Interviewer: The target is Snaclec B2, a venom protein from the viper Macrovipera lebetinus. Its site combines part of a helix with nearby strands and loops, and the binder is an antibody Fv.

Target sequence: LNCASGWSGYDQHCYKVFDKPKSWADAEKFCKKQTSGGHLVSFHSSEETDFVVKLVSQTLESQILWMGLSKVWNQCDWGWSNGAKLKYKAWAEESYCVYFSSTKKGWRSRACRLLGHFVCKSPA

Starting design: VH: QVQLVQSGAEVKKPGASVKVSCKASGYTFTNRNIHWVRQAPGQGLEWVGWISLDSGYTFYAQKFRGRVTMTRDTSISTAYMELSRLRSDDTAVYYCARRSFVGRRVRNVLNPWGRGTLVTVSS VL: QAVLTQPPSVSGAPGQRVTISCTGSSSELGDDSDAHWYQQLPGTAPKLLIYEDNKRPSGVPDRFSGSKSGTSASLAITGLQAEDEADYYCQSFDEDNHVRVFGGGTQLTVL

Folding the sequences together gives this model.
């Protein structure tokens, strides 16, 4: 596999664990800057999930990871139907982002601003 | 089957360093983390940190950063913990324990444990 | 560093049921964390007793059981026997601080 130094290969993709936790948005931005095609990890099978969890365990003890699961339009921006941009915001609740929980063995959501560990994934 | 064998008891003076070893037996230890936990006399368990036998990656509890160094020798499946600038309140039994995998899932458990190494720091 | 809260001691007569509580914050014992329990007999290393809230490893009698609800975990021992006299520790992983956290320990006395 053709992964950069410090990245681990699996099924034509490259993965790297980063030890500094970030908000969801900062983690996704960070992964995009690390390499061409970089994003927060996506999971397409239980086997891929097991690989990533094992990779994280070599570096971190955390049982939760931010995931790159987002709306189809890349973090779909809200806007007014008349075309105006949304600037004034009065959300009653915080925005929630998706993470993987090893303990719950599945995908869960928590406030996007909270710091969490993550894995970057890119094409090989 | 899987066992963690620790080095023998040590007596040190304040200001000295100590290096405790933990040898893992059995051939299923790859991808396993070795944790160090200490217990002062009559006290509870206190986590010190861990090292990956596979990669050598280390992570230390804040209290011990700057004084603890964990290393390993993969050729003999041995992890080491060195604690420097010893004080009398570092007197404790130092256990190593392995983070266990069960099937394909990572388990956040410590099993098995070594028998412990008593380190006594006295003037 | 945070320490999970356990009662310092509990006691019971042979054949009785005792419980040992373990409480912490949501980052220590919340929905994303597991509770584990260790038994430490006098003069020995800790031994895994219960893992992932309520699972017993091979060789642990079924009179030991565990549960977790909210941020509170509980170890129950039924049919108390003299050999159960030991120290019991709960343990979790703090997802906010990324450290392992032990409880302060509970000394079980069998009267």
């Amino acid at each position: 596999l053709n992964c950069a130094s410090g990245w681990s290969g699996y099924d034509q993709h490259c993965y790297k664990v980063f030890d500094k936790p970030k908000s969801w948005a900062d983690a996704e931005k960070f992964c995009k800057k690390q390499t061409s095609g970089g994003h927060l990890v996506s999971f397409h099978s239980s086997e891929e999930t097991d690989f990533v969890v094992k990779l994280v365990s070599q570096t971190l003890e955390s049982q939760i990871l931010w995931m790159g699961l987002s709306k189809v339009w890349n973090q779909c921006d809200w806007g007014w139907s008349n075309g105006a941009k949304l600037k004034y915001k009065a959300w009653a609740e915080e925005s929630y982002c998706v993470y993987f929980s090893s303990t719950k063995k599945g995908w869960r959501s928590r406030a996007c601003r909270l710091l969490g560990h993550f894995v970057c994934k890119s094409p090989a | 089957q899987v066992q963690l064998v620790q080095s023998g008891a040590e007596v040190k003076k304040p200001g000295a360093s100590v290096k405790v070893s933990c040898k893992a037996s059995g051939y299923t230890f790859t991808n396993r983390n070795i944790h160090w936990v200490r217990q002062a006399p009559g006290q509870g368990l206190e986590w010190v940190g861990w090292i990956s036998l596979d990669s050598g990656y280390t992570f230390y509890a804040q209290k011990f950063r700057g004084r603890v160094t964990m290393t390993r020798d993969t050729s003999i499946s041995t992890a080491y913990m060195e604690l420097s600038r010893l004080r009398s309140d570092d007197t404790a039994v130092y256990y190593c324990a392995r983070r266990s995998f069960v099937g394909r899932r990572v388990r956040n458990v410590l099993n098995p444990w070594g028998r412990g190494t008593l380190v006594t720091v006295s003037s | 560093q945070a320490v999970l809260t356990q009662p310092p001691s509990v006691s019971g007569a042979p054949g009785q049921r005792v419980t040992i509580s373990c409480t912490g914050s949501s980052s220590e014992l919340g929905d994303d964390s597991d509770a584990h329990w260790y038994q430490q007999l006098p003069g020995t290393a800790p031994k895994l007793l219960i893992y992932e809230d309520n699972k017993r490893p091979s060789g642990v009698p079924d009179r030991f059981s565990g549960s977790k609800s909210g941020t509170s975990a509980s170890l129950a021992i039924t049919g108390l026997q003299a050999e159960d006299e030991a120290d019991y520790y709960c343990q979790s992983f703090d997802e906010d601080n990324h450290v392992r956290v032990f409880g302060g320990g509970t000394q079980l006395t069998v009267l």

How should we read the results?

Designer: All structures and binding effects here are computed, and none is measured. HC and LC mark the antibody's heavy and light chains, each numbered sequentially. Every variant is compared with the parent, the best design so far.

Interviewer: What happens with HC Trp50Lys, HC Asn108Lys and LC Phe93His together?

Designer: HC Trp50, in CDR-H2, rests against target Thr59 and Glu61. HC Asn108, in CDR-H3, grazes target Glu61 and Gln63, and LC Phe93, in CDR-L3, lies against target Glu61 and Ser62. The variant is a poorer predicted binder, with no reliable placement on the target. Adding positive charges near a glutamate is apparently not enough, though no single substitution can be blamed.

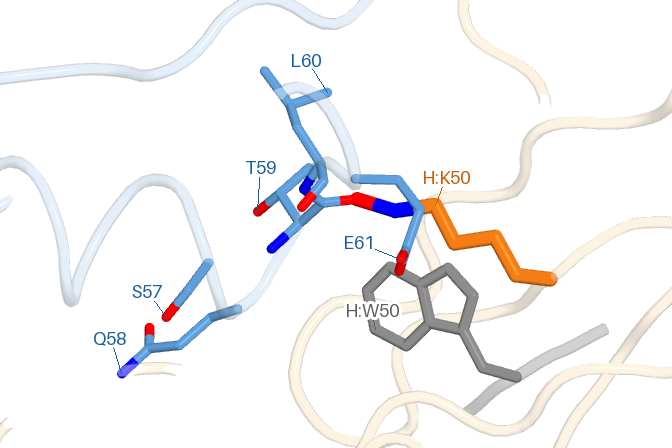
HC Trp50Lys beside target Ser57 to Glu61, with the old side chain gray, the new one orange and target residues blue. The close-ups each come from a single predicted structure, whose polar contacts are dashed; some don't hold up in repeat predictions, and the text doesn't count them.

Interviewer: And HC Asn33Lys?

Designer: This CDR-H1 asparagine hydrogen-bonds to target Glu61 and the backbone of target Ser57. The variant is about level by the score, so the parent stays. Lysine bonds to the backbone of target Ser57 and Leu60 and forms a salt bridge with Glu61, while HC Arg99 loses its contact with that glutamate. The gains and losses may cancel.

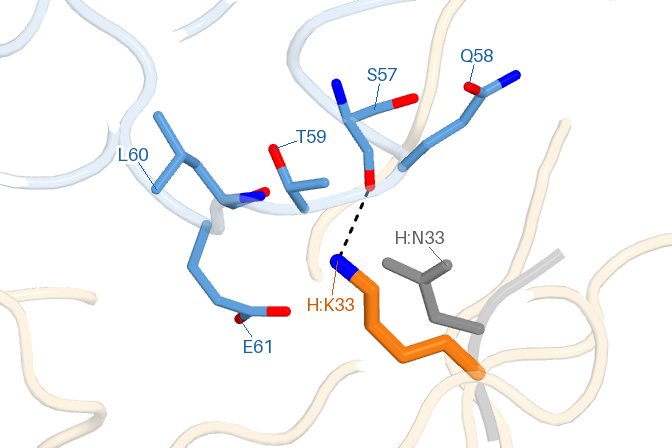
HC Asn33Lys with target Ser57 to Glu61.

Interviewer: What about combining HC Arg99Gln, HC Arg105Tyr and LC His98Thr?

Designer: In CDR-H3, HC Arg99 touches target Glu61, and HC Arg105 sits against the like-charged target Lys105. LC His98, in CDR-L3, touches target His117. This variant is far inferior by the score and yields no dependable complex. Losing the positive charge beside target Glu61 may outweigh any relief of repulsion, but the effects cannot be separated.

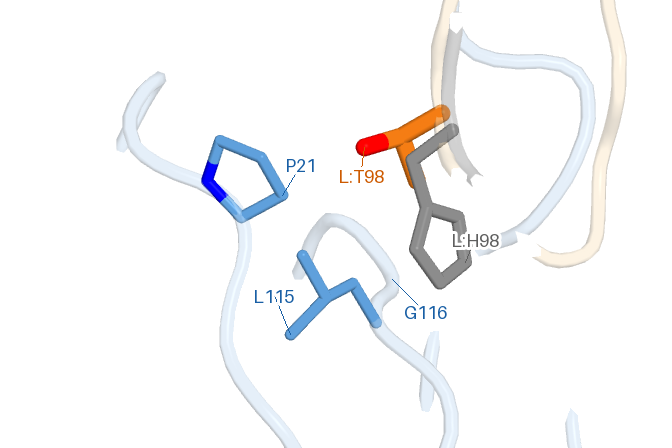
LC His98Thr near target Pro21, Leu115 and Gly116, with the old binder overlaid on the new pose.

Interviewer: How does LC Asp32Glu fare?

Designer: This CDR-L1 aspartate lies against target Ile64 and Tyr99, hydrogen-bonds to Tyr99 and Ser101, makes a backbone hydrogen bond with Thr103 and pairs with Arg108. The variant underperforms in silico, and its placement is uncertain. The charge is unchanged, so the extra methylene probably fits this parent's polar network less well.

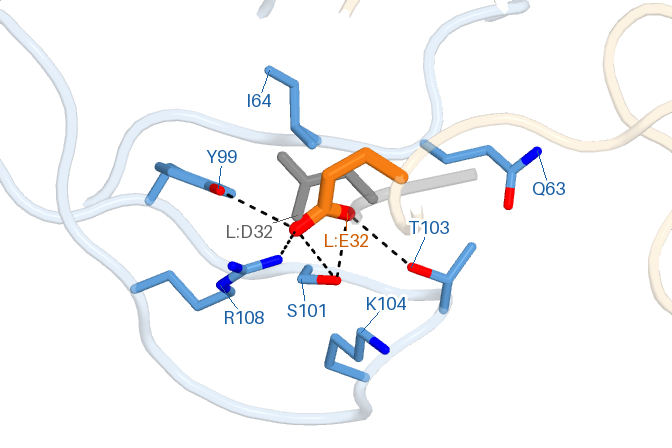
LC Asp32Glu among target residues including Tyr99, Ser101, Thr103 and Arg108.

Interviewer: And its neighbor, with LC Asp31Val?

Designer: The aspartate touches target Lys104 and forms a salt bridge with target Arg108. Valine makes a poorer predicted binder, without a trustworthy pose. A branched hydrocarbon offers these basic residues no countercharge, which likely explains the decline.

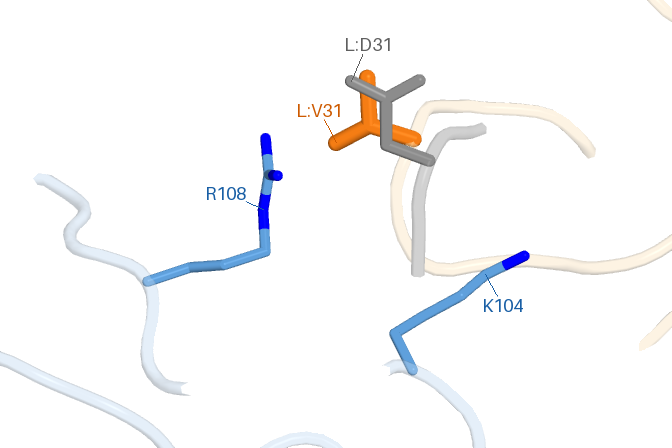
LC Asp31Val with target Lys104 and Arg108.

Interviewer: What does LC Phe93Ser do?

Designer: It removes the ring lying against target Glu61 and Ser62. Predicted binding is essentially unchanged, and the parent is retained. Serine makes no lasting contact and other CDR-L3 contacts loosen, but HC Tyr57 reaches target Asp19 and Leu60, perhaps compensating. The phenylalanine ring seems dispensable.

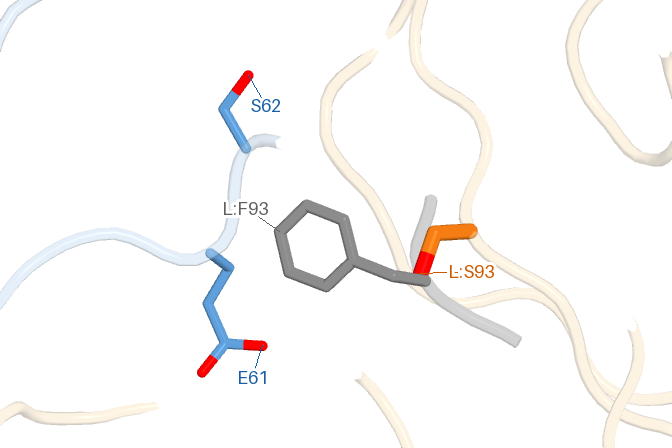
LC Phe93Ser with target Glu61 and Ser62.

Interviewer: How about HC Asn31Ser, HC Tyr57Asp and HC Arg99Glu?

Designer: HC Asn31, in CDR-H1, has no persistent partner. HC Tyr57, in CDR-H2, leans on target Thr59, and HC Arg99 on target Glu61. The combination underperforms badly in silico, with no convincing bound arrangement. Reversing the charge next to target Glu61 is a plausible cause, although this variant does not isolate it.

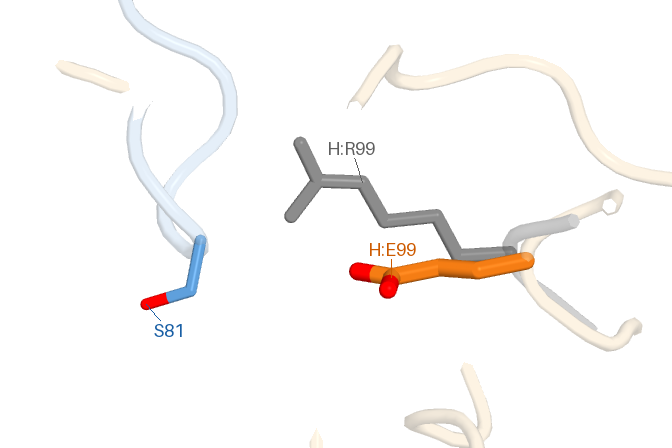
HC Arg99Glu with target Ser81, the old binder overlaid on the new pose.

Interviewer: What if the only substitution is HC Asn31Thr?

Designer: The asparagine has no stable contact to lose, and the variant comes out about even by the score. Threonine just brushes target Gln58. Elsewhere, HC Arg32 bonds to the backbone of target Ser57, and LC His98 meets target Pro21 and Leu115, without evident benefit. The position looks peripheral, and the substitution is not kept.

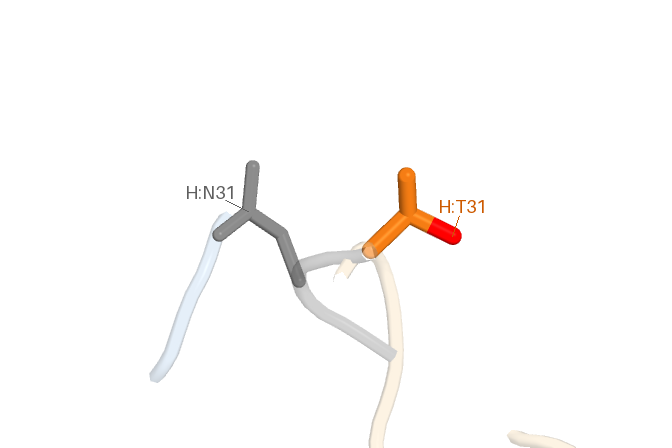
HC Asn31Thr, with the old binder overlaid on the new pose and no target residue near enough to draw.

Interviewer: And HC Tyr57Asn?

Designer: The tyrosine rests on target Thr59. Its replacement is inferior by the score, and the complex is too uncertain to assign contacts. The short amide probably cannot supply the reach and broad surface of the ring.

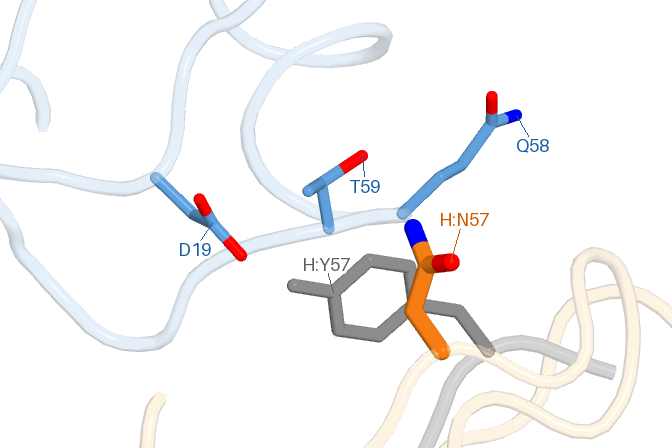
HC Tyr57Asn with target Asp19, Gln58 and Thr59.

Interviewer: What comes of LC Phe93Met?

Designer: Again the phenylalanine starts against target Glu61 and Ser62. This variant is a slightly better predicted binder and becomes the parent. Methionine keeps the contact with target Glu61, while LC His98 gains target Pro21 and LC Glu95 stops resting on target Ser62. A flexible side chain may let the loop settle a little differently.

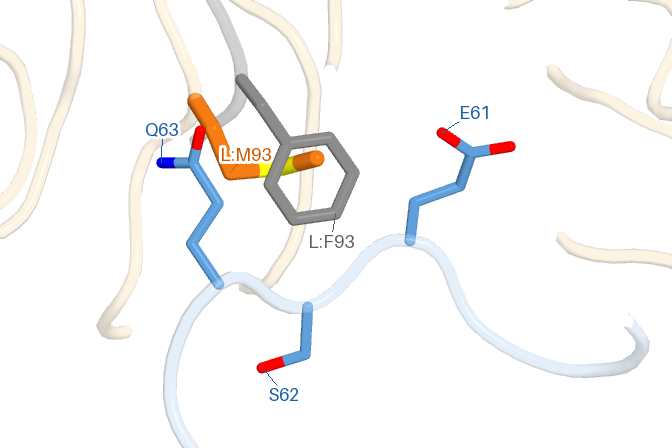
LC Phe93Met with target Glu61, Ser62 and Gln63.

Interviewer: What about HC Arg104His, LC Asp34Thr and LC Asp96Trp together?

Designer: In this parent, HC Arg104 of CDR-H3 has no regular partner, and LC Asp34 of CDR-L1 skims target Gln63 and Thr103. LC Asp96, in CDR-L3, forms a salt bridge with target Arg110. The variant is far superior by the score, and all three substitutions carry forward.

The tryptophan lies against target Ile64, Trp66, Tyr99, Arg110, Leu114, Leu115 and Gly116. HC His104 and LC Thr34 make little or no contact, and LC Met93 leaves target Glu61. Covering a largely hydrophobic patch with an indole could more than repay the lost salt bridge, but the gain belongs to the three substitutions as a set.

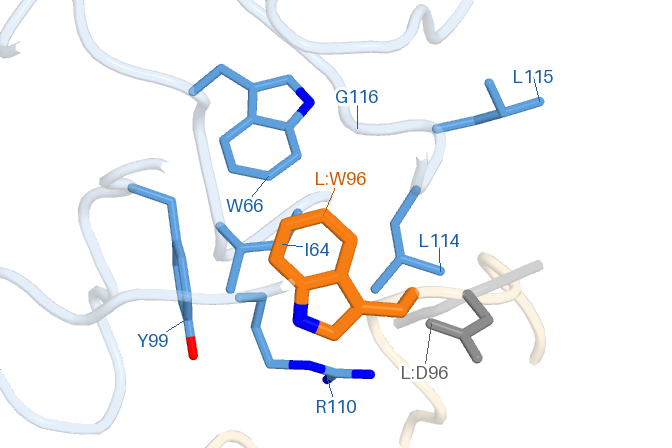
LC Asp96Trp with target Ile64, Trp66, Tyr99, Arg110 and Leu114 to Gly116.

Interviewer: How does LC Asp32Glu behave in this parent?

Designer: The aspartate still engages target Ile64, Tyr99, Ser101, Thr103 and Arg108. This time predicted binding hardly moves, and aspartate stays. Glutamate preserves the hydrogen bonds and salt bridge, while leaning on target Arg108 in place of Ile64. This background seems to accommodate the extra length without profiting from it.

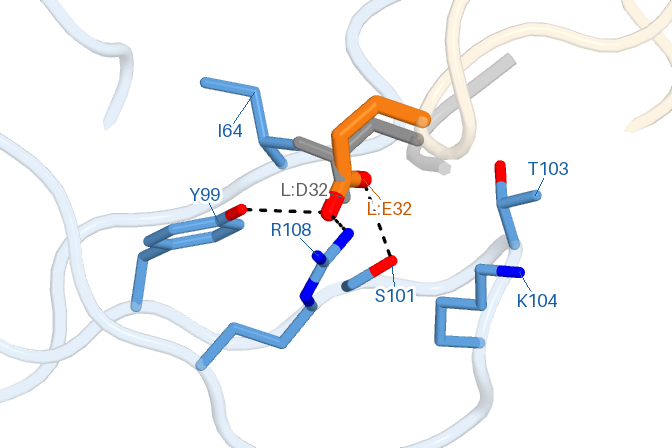
LC Asp32Glu with target Ile64, Tyr99, Ser101, Thr103, Lys104 and Arg108.

Interviewer: And HC Trp50Asp?

Designer: Here the tryptophan touches target Glu61. The variant slightly outperforms the parent in silico and replaces it. The aspartate sits near the like-charged target Glu61, so its own contact does not explain the gain. Elsewhere, HC Ser55 hydrogen-bonds to target Asp19 and HC Tyr57 gains target Lys20 and Pro21, while LC His98 loses target His117. Removing bulk may help CDR-H2 approach the target loop around Asp19.

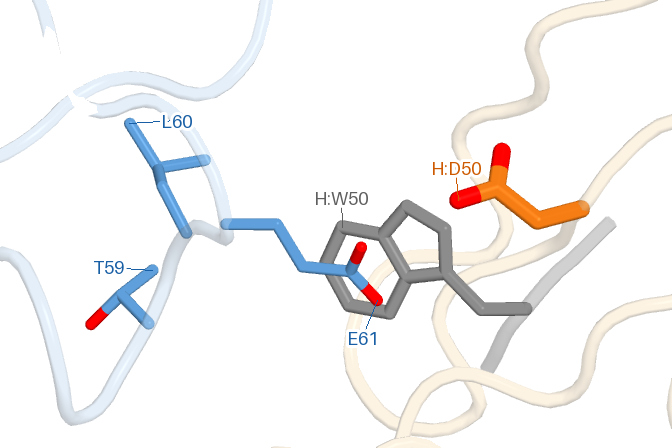
HC Trp50Asp with target Thr59, Leu60 and Glu61.

Interviewer: What is the effect of HC Arg99Asp?

Designer: The arginine now hydrogen-bonds to the backbone of target Ser57 and Leu60 and lies along Glu61. The variant is a far poorer predicted binder, with no credible placement. Aspartate's side chain cannot donate those bonds, and it likely adds repulsion where HC Asp50 already sits close to target Glu61.

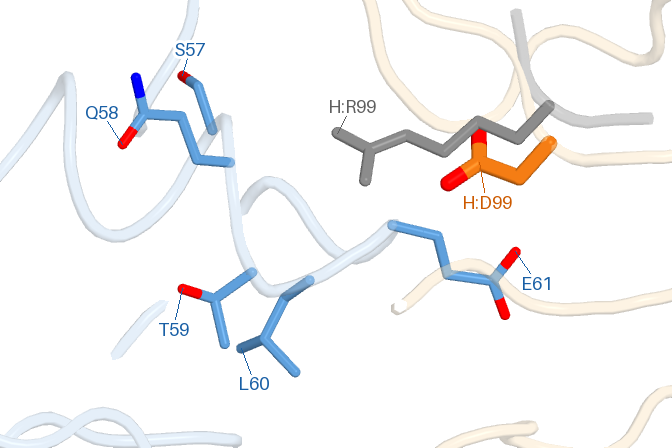
HC Arg99Asp with target Ser57 to Glu61.

Interviewer: How about LC Glu95Thr?

Designer: This CDR-L3 glutamate bonds to the backbone of target Gln63 and rests against Gln63 and Ile64. By the score, threonine is far inferior. It still hydrogen-bonds to target Gln63 and touches Ile64, but the backbone bond is gone. Heavy-chain contacts also shift, with HC Thr30 reaching target Gln58 and HC Phe59 leaving target His117. The shorter side chain may alter how the whole antibody sits.

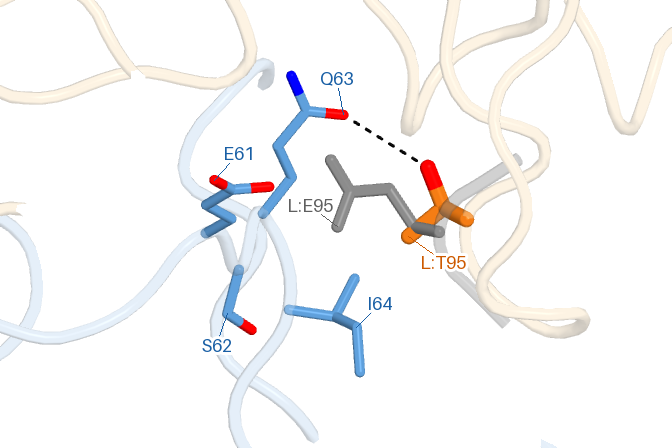
LC Glu95Thr with target Glu61 to Ile64.

Interviewer: What does LC Asp32Glu do now that HC Asp50 is present?

Designer: LC Asp32 has the same partners as before, including target Tyr99, Ser101 and Arg108. Here the variant underperforms heavily in silico. Glutamate makes the same contacts as when it was tolerated, so local chemistry does not explain the drop. Farther away, HC Tyr57, Phe59 and Arg99 lose contacts with target Asp19, His117 and Ser57, respectively. Tolerance of the longer acid appears to depend on the rest of the antibody.

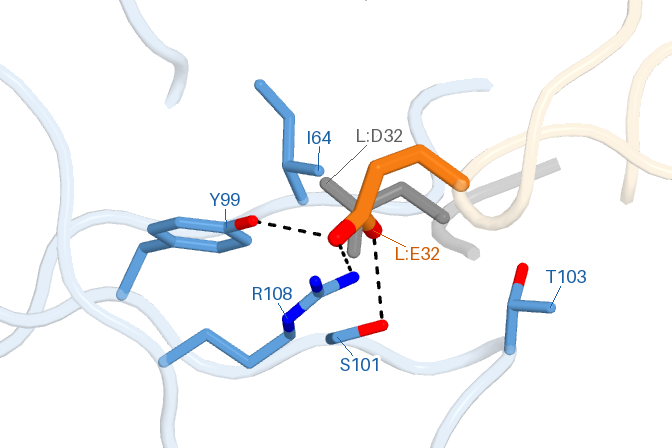
LC Asp32Glu with target Ile64, Tyr99, Ser101, Thr103 and Arg108.

Interviewer: And HC Asn108Thr?

Designer: In this parent, the asparagine touches target Glu61 and hydrogen-bonds to its backbone. The substitution gives a much poorer predicted binder. Threonine retains the touch but loses the bond, and HC Arg99 shifts its bonding from the backbone of target Ser57 to that of Thr59. The amide probably offers a reach that the hydroxyl cannot match.

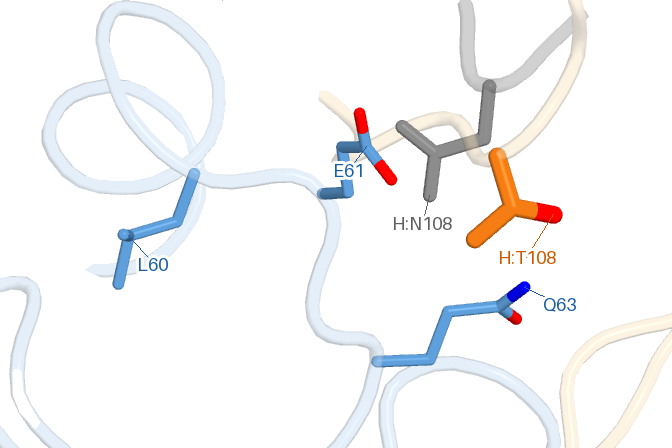
HC Asn108Thr with target Leu60, Glu61 and Gln63.

Interviewer: What follows from HC Arg99Asp, LC Glu95Thr and LC Trp96Asp combined?

Designer: HC Arg99 engages target Ser57, Leu60 and Glu61, LC Glu95 meets target Gln63 and Ile64, and LC Trp96 covers the patch around target Trp66. The result is far inferior by the score, and no reliable complex emerges. The first two substitutions are each costly alone, so the price of losing the tryptophan cannot be read from this variant.

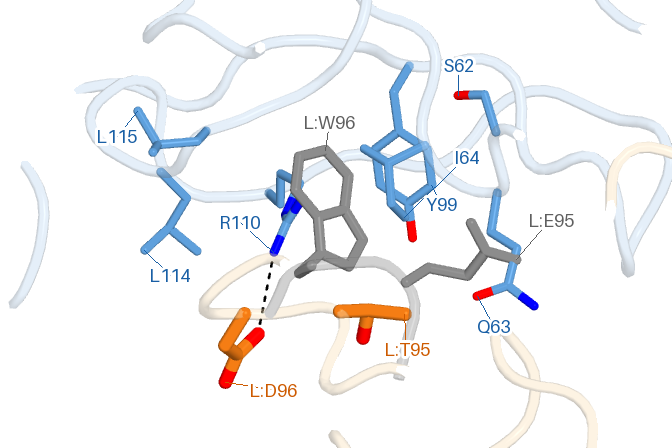
LC Trp96Asp and LC Glu95Thr with target residues including Gln63, Ile64, Tyr99 and Arg110.

Interviewer: What about HC Tyr57Asp on its own?

Designer: The tyrosine now lies across target Asp19, Lys20 and Pro21. The variant underperforms by a wide margin in silico. Aspartate gives up that packing and places a negative charge near target Asp19. Since neutral asparagine also fares poorly in the starting design, loss of the ring probably matters alongside repulsion.

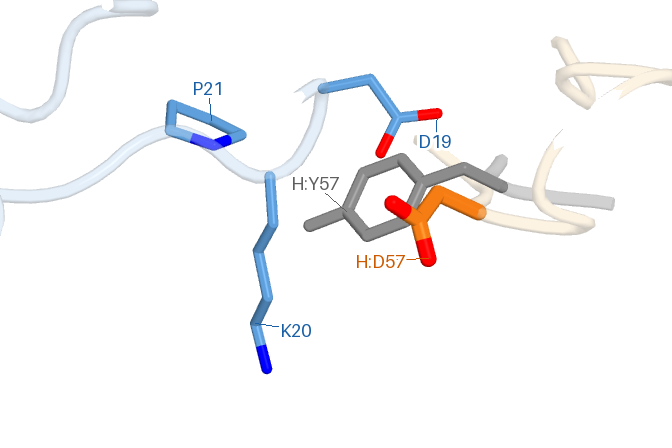
HC Tyr57Asp with target Asp19, Lys20 and Pro21.

Interviewer: Which design is best overall?

Designer: The one carrying HC Trp50Asp, HC Arg104His, LC Asp34Thr, LC Phe93Met and LC Asp96Trp. It is a far better predicted binder than the starting design, with moderate confidence in its modelled interface.

Final design: VH: QVQLVQSGAEVKKPGASVKVSCKASGYTFTNRNIHWVRQAPGQGLEWVGDISLDSGYTFYAQKFRGRVTMTRDTSISTAYMELSRLRSDDTAVYYCARRSFVGHRVRNVLNPWGRGTLVTVSS VL: QAVLTQPPSVSGAPGQRVTISCTGSSSELGDDSTAHWYQQLPGTAPKLLIYEDNKRPSGVPDRFSGSKSGTSASLAITGLQAEDEADYYCQSMDEWNHVRVFGGGTQLTVL

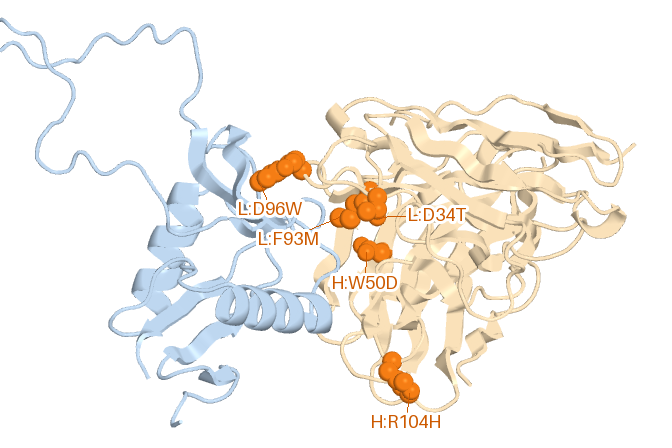
The whole final complex, with the target pale blue, the binder pale orange and side chains that differ from the start as orange spheres.

Interviewer: So what does this target want from a binder?

Designer: The predictions favor hydrogen-bond donors and positive charge around target Glu61. HC His35 and LC Arg100 engage that glutamate, while HC Arg99 and HC Asn108 bond to the backbone at or near it. Placement seems to matter, because the variants adding lysines there bring no gain. They also favor acids at LC 31 and LC 32, facing target Lys104 and Arg108, and a glutamate at LC 95 reaching the backbone of target Gln63.

Aromatic rings suit two surfaces: HC Tyr57 on target Asp19 to Pro21, and LC Trp96 on the hydrophobic patch around target Trp66, although the tryptophan's benefit is inferred from a combined variant. HC 31 and LC 93 are more permissive, and HC 50 can shed its bulk.

The predictions argue against acids at HC 99 or HC 57, valine at LC 31, and threonine at LC 95 or HC 108. At LC 32 they favor the shorter aspartate, since glutamate at best matches it.